Interviewer: A phenylalanine on a loop of the target, ringed by binder side chains, is the landmark of this site. The target is 30S ribosomal protein S24e from Candidatus Parvarchaeota: MKLEVTGESSNEFFDRKTVDFYVDFEKGEKVKLLDARKELSEKYKDGMLVVLTLKNMFGLRRMKGVAQLYSNETVAKSVLPRYVLKKNGLIEDAKEKEKK

The starting design is a three-helix minibinder of 80 residues: GDDEEDEREARALAAAVKRAFYDLNRKMNEKDPERWEQWEGHFERAEEIANDVYKNASPRRAPVGMRAILRLLEKFLDLV

Co-folded model of the target and the binder:
């Protein structure tokens, strides 16, 4: 697979960046979210990288993705859905008591 | 009010806005994780507005902007 970053924007309120990217893949190649996260993490080493979406582009051998880079892990875990964090391998099911 | 008072109020409201985002995330995770997909566009927009107020609003405008966001998030919390 080949990953290309196409844009970045910042949210200073949450101390994060949003990264837009494409993944070009070969016929029969299966690109997983964790593969994209690993590649992006090599490009963005200062922070916690979370892939939000990775979707096939109709009629192309290309996926469109959106990721976020957080400087503070606590913030990321407080604003992101649990299922997104789990997909990225950033949390496990924990026996935590949560407030309603 | 003067700029110092407005900035102090804006910081307090910004903290409240952050807490509201965190509470909303917690409730959505507890109640129905699939609803996040339906709501993520709204959350993204609200987060971008909060960033814009944080970065760009004058001291006089910042508390107004933060209060508006807080009201919006409080309405979302009622819908969850």
């Amino acid at each position: 697979m080949k990953l290309e970053v196409t844009g970045e924007s910042s949210n200073e309120f949450f101390d994060r960046k949003t990264v837009d990217f494409y993944v070009d893949f070969e016929k029969g190649e299966k690109v997983k979210l964790l593969d994209a996260r690993k590649e992006l993490s090599e490009k963005y080493k200062d922070g916690m990288l979370v892939v939000l979406t990775l979707k096939n582009m109709f009629g192309l051998r290309r996926m469109k993705g959106v990721a976020q880079l957080y400087s503070n892990e606590t913030v990321a875990k407080s604003v992101l859905p649990r299922y997104v964090l789990k997909k990225n391998g950033l949390i496990e099911d924990a026996k935590e008591k949560e407030k309603k | 009010g003067d700029d110092e008072e407005d900035e102090r109020e804006a910081r307090a409201l910004a903290a409240a806005v952050k807490r509201a985002f965190y509470d909303l995330n917690r409730k959505m995770n507890e109640k129905d994780p699939e609803r996040w997909e339906q709501w993520e566009g709204h959350f993204e927009r609200a987060e971008e507005i909060a960033n814009d107020v944080y970065k760009n609003a004058s001291p006089r405008r910042a508390p107004v902007g933060m209060r508006a966001i807080l009201r919006l998030l409080e309405k979302f919390l009622d819908l969850v």

How does it sit on the target?

Designer: Every structure and binding effect here, however believable, is computed rather than measured. That phenylalanine, target F13, lies among binder V17, K18, F21, A50, Y54 and M66. Binder Y22, N25, N29 and W36 meet a second target stretch, from S78 to Y83. Each variant is compared with the baseline, the best design so far.

Interviewer: What does K55→Q do in helix 2?

Designer: It gives a poorer predicted binder. Both side chains rest against target E12, so the likely loss is lysine's positive charge beside that acid.

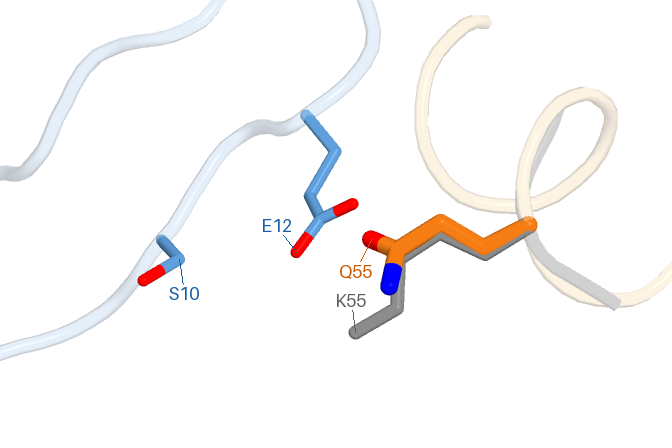
K55→Q near target S10 and E12, with the old side chain gray, the new one orange and target residues blue. These views use one predicted model apiece and draw its polar contacts as dashes; the discussion ignores those that don't recur across predictions.

Interviewer: And M66→T, in helix 3?

Designer: That is predicted to be very damaging. Methionine reaches target F13, whereas the variant cannot be placed reliably on the target. A short, polar threonine probably leaves the pocket around the ring incomplete.

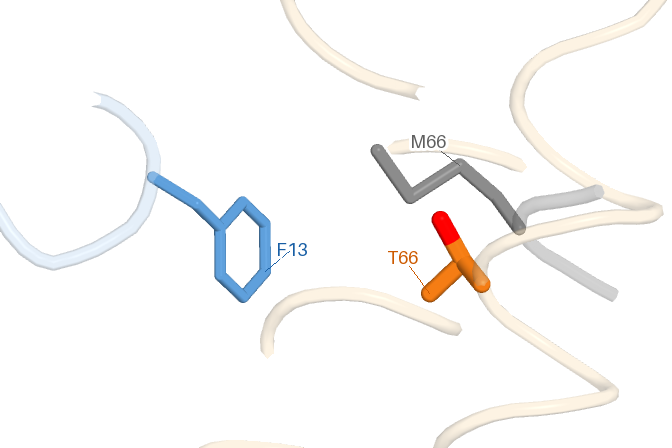
M66→T with target F13.

Interviewer: What about E37→F, in helix 2?

Designer: It is predicted to be tolerated, with no real gain. Glutamate only grazes target Y83 and phenylalanine lies against it, but the added contact makes little difference, so E37 stays.

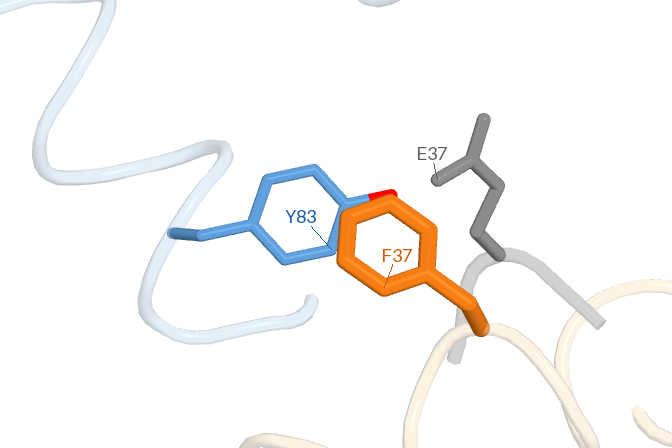
E37→F with target Y83.

Interviewer: How does N29→F/E37→D fare?

Designer: It is far inferior by the score. In helix 1, N29 hydrogen-bonds to the backbone of target R82, and the variant has no dependable bound arrangement. Phenylalanine cannot make that bond, a plausible cause, though the two mutations are not separated.

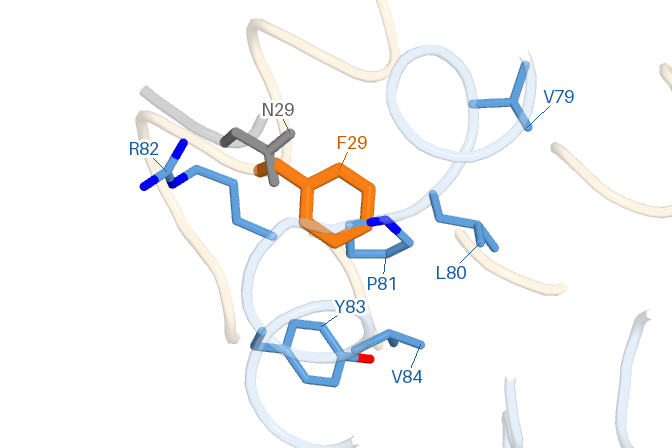
N29→F, overlaid on the earlier design's pose, with target V79 through V84.

Interviewer: And N29→D/E44→F?

Designer: This variant is a better predicted binder and becomes the baseline. D29 keeps the bond to the target's R82 backbone and adds contact with P81. In helix 2, E44 has no consistent partner, while F44 meets target L52 and L80. Binder Y22 also gains target F14 and binder E37 settles against Y83, though binder N25 loses some contact with S78. Covering leucines with a ring makes chemical sense, but neither mutation can take the credit alone.

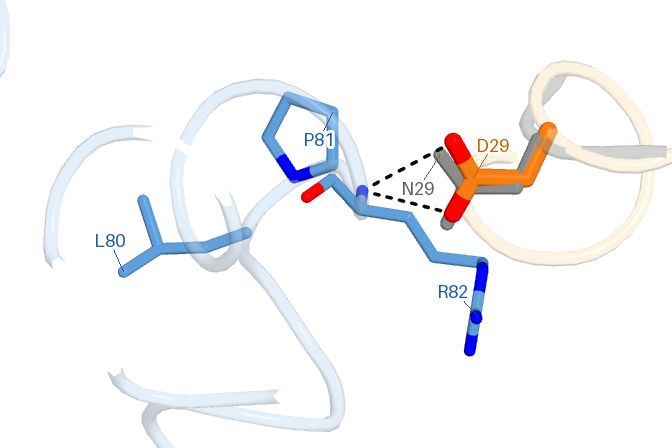
N29→D with target L80, P81 and R82.

Interviewer: What happens with Y22→T/E40→G?

Designer: It is predicted to bind much more weakly. Y22, in helix 1, spans target F14, S78 and V79, and threonine holds none of them. In helix 2, glycine gives up E40's hydrogen bond to target Y83. Binder N25 and E47 lose hydrogen bonds too, despite some new contacts elsewhere. The missing ring, the lost bonds and glycine's tendency to loosen helices could all contribute.

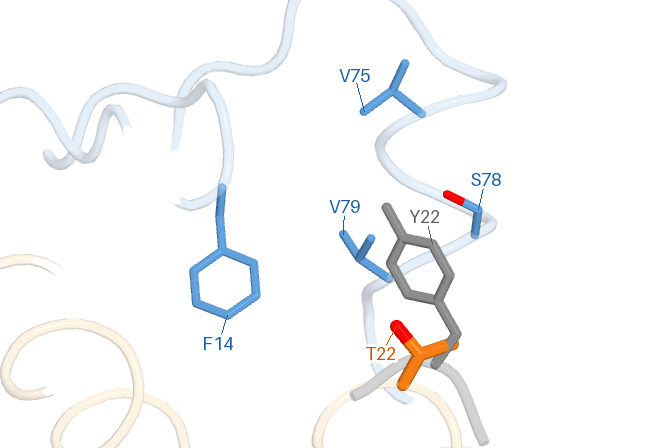
Y22→T with target F14, V75, S78 and V79.

Interviewer: What about E47→Q, in helix 2?

Designer: It is computed to be favorable and joins the baseline. The residue still touches target F14 and bonds through its own backbone to N11, while its salt bridge with target R16 becomes a hydrogen bond. The contacts alone don't explain the gain. Perhaps a neutral amide is easier to bury beside an aromatic ring.

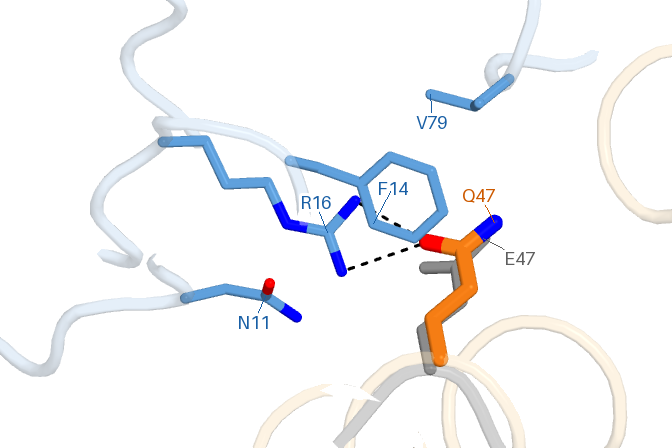
E47→Q with target N11, F14, R16 and V79.

Interviewer: And K18→Y, in helix 1?

Designer: That makes a much poorer predicted binder. Lysine lies along target F13 and hydrogen-bonds to its backbone. Tyrosine abandons both interactions for target F14 and V75, and binder Y22 loses target V79, suggesting that the new ring disturbs its neighbor.

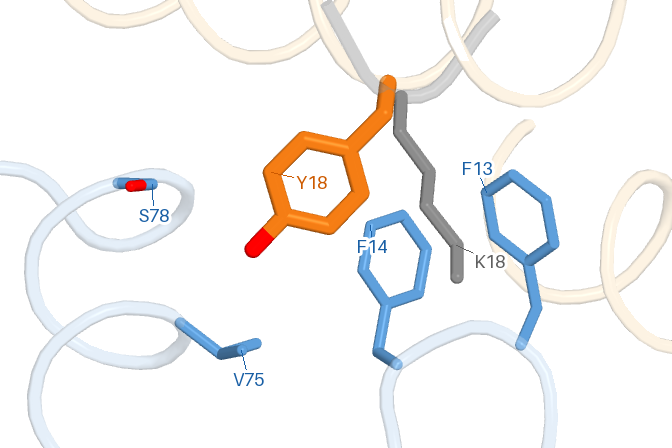
K18→Y with target F13, F14, V75 and S78.

Interviewer: How about K18→E?

Designer: It is computed to be strongly unfavorable. Glutamate still touches target F13 but loses the backbone bond, and binder D29 slips off target P81. An acid may be badly suited to facing a backbone carbonyl, to which it cannot donate a hydrogen bond.

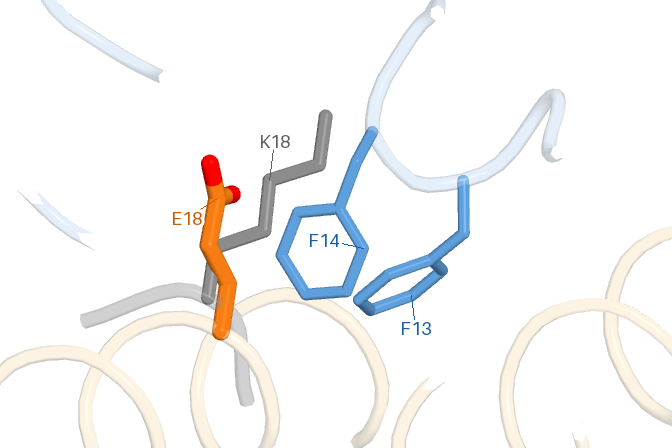
K18→E with target F13 and F14.

Interviewer: What does K18→R/N51→L do?

Designer: It is predicted to bind more weakly. Arginine touches target F13 and F14 without lysine's backbone bond. In helix 2, N51 bonds to the backbone of target S10, E12 and F13, whereas leucine merely leans on N11 and F13. Binder Q47 also loses its bond to N11, and binder Y54 and K55 leave E12. The loop seems to lose its polar anchoring, though either mutation could be responsible.

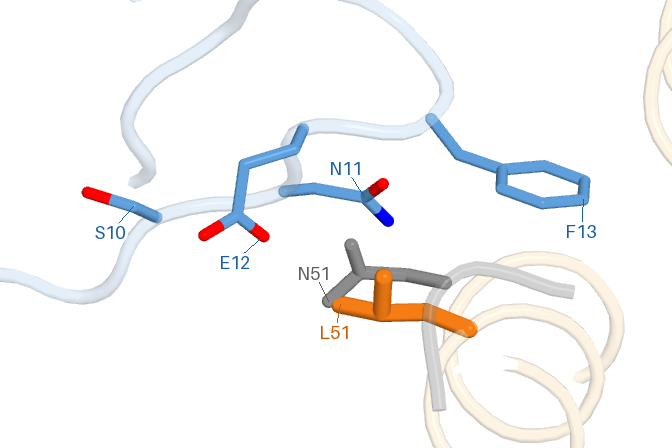
N51→L with target S10, N11, E12 and F13.

Interviewer: And V17→W, in helix 1?

Designer: That is predicted to be severely damaging. Valine touches target F13, and tryptophan reaches F14 as well. However, binder F21, N25 and Y54 lose contact with target F14, V79 and E12, respectively. The bulky ring probably pushes a close-fitting interface apart.

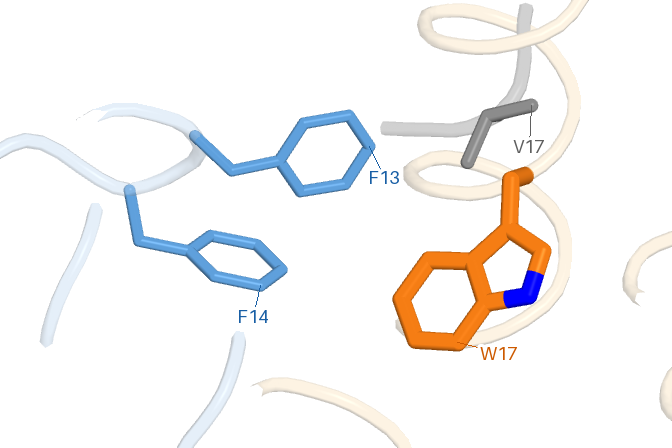
V17→W with target F13 and F14.

Interviewer: What about A50→L, in helix 2?

Designer: It is inferior by the score. Leucine extends alanine's contact with target F13 to F14, but binder M66 loses F13 and binder Y54 loses E12. Alanine's small size apparently leaves the target ring room to seat itself.

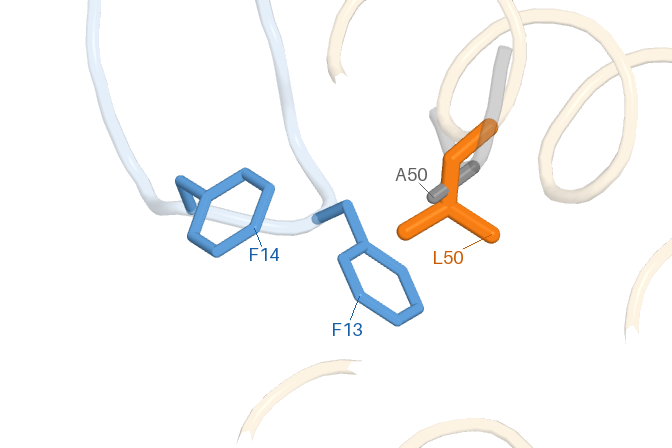
A50→L with target F13 and F14.

Interviewer: How does F44→M/E48→A fare, both in helix 2?

Designer: It is about level by the score, so the baseline stands. F44 rests on target L80 and P81, while methionine only brushes R16 and Q68. Alanine gives up E48's hydrogen bond to target N11 and its salt bridge with R16. The contacts don't explain why these losses cost so little.

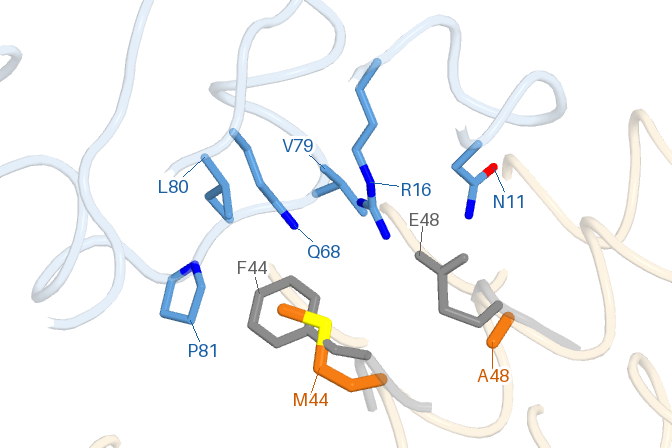
F44→M/E48→A with target N11, R16, Q68, V79, L80 and P81.

Interviewer: And P33→E/F76→M?

Designer: The pair is predicted to be advantageous and is carried forward. Neither position, in helices 2 and 3 respectively, has a lasting target contact before or after, and the only interface change is that binder D29 loses target P81. An effect on the binder's own fold is possible, but the contacts offer no explanation.

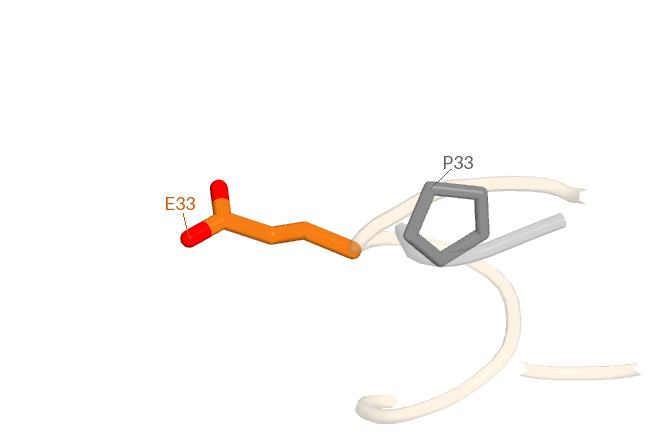
P33→E, with no target residue near enough to be drawn.

Interviewer: What happens with K18→M/D32→G?

Designer: It is predicted to be tolerated, without improvement, and is not kept. Methionine loses the bond to the target's F13 backbone but lies against both F13 and F14. Binder position 32, in a loop, stays clear of the interface. Unless glycine is compensating, a flexible, uncharged chain can apparently stand in for lysine.

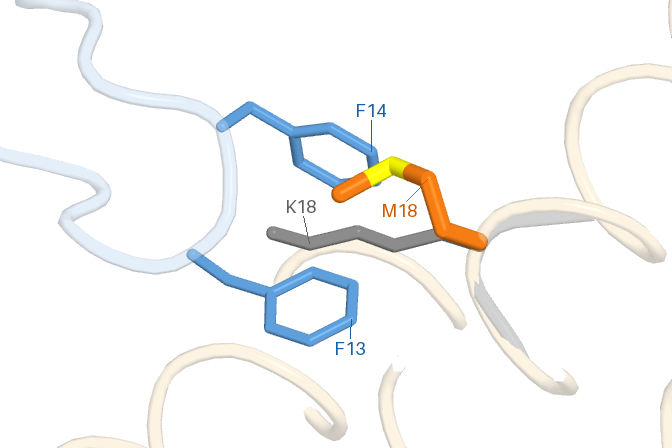
K18→M with target F13 and F14.

Interviewer: And K18→M/I49→Y?

Designer: This one is a poorer predicted binder. Methionine makes the same trade at target F13 and F14, and position 49, in helix 2, has no regular target partner either way. The comparison with the previous variant casts suspicion on tyrosine, perhaps acting within the binder, although D32→G is also absent here.

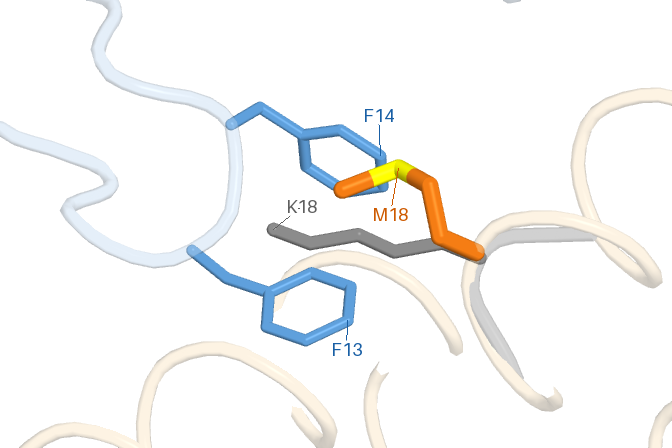
K18→M beside target F13 and F14.

Interviewer: What about V17→A/Y22→V?

Designer: It is computed to be unfavorable. Alanine scarcely reaches target F13, and valine at position 22 keeps target S78 but loses V79. Both mutations shrink helix 1 side chains and probably leave hydrophobic surface less well covered, though their shares are unknown.

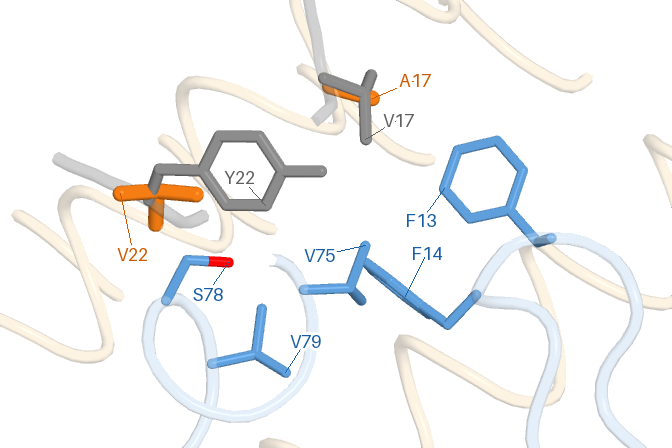
V17→A/Y22→V with target F13, F14, V75, S78 and V79.

Interviewer: Which design comes out best overall?

Designer: The one carrying N29→D/P33→E/E44→F/E47→Q/F76→M. It is a far better predicted binder than the start, with a confidently modelled interface: GDDEEDEREARALAAAVKRAFYDLNRKMDEKDEERWEQWEGHFFRAQEIANDVYKNASPRRAPVGMRAILRLLEKMLDLV

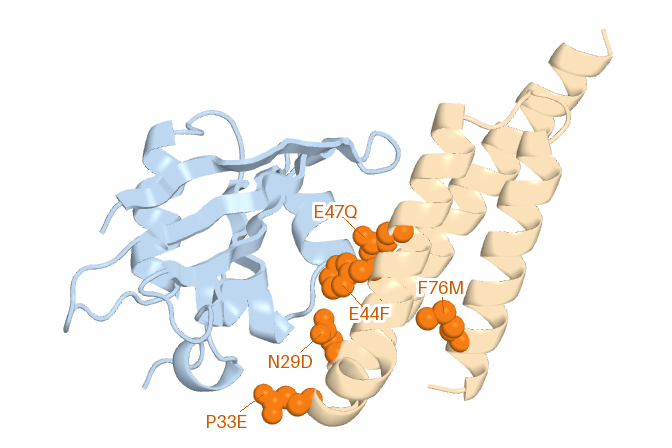
The final complex, with the target pale blue, the binder pale orange and side chains that differ from the start as orange spheres.

Interviewer: So what does this target want from a binder?

Designer: The predictions favor a fitted pocket for target F13, lined by binder A14, V17, K18, F21, A50, Y54 and M66. That means a modest hydrophobic side chain at 17, a small one at 50 and a long, nonpolar one at 66. Position 18 suits lysine and seems to accept methionine. Around the pocket, they favor binder amides: N51 against the target loop's backbone and Q47 beside target F14 and R16. A positive charge at binder position 55 suits target E12.

Along the target's S78 to Y83 stretch, they favor a large aromatic at binder position 22 and small polar side chains at 25 and 29 that bond to the target backbone, with binder W36 and E40 meeting Y83. Binder positions 37, 44 and 48 look more forgiving.

They disfavor bulk at 17 or 50, tyrosine or glutamate at 18, and shorter side chains at 66 and probably 22. An added contact is not enough: several variants reach target F14, cost their neighbors existing contacts and are predicted to bind more weakly.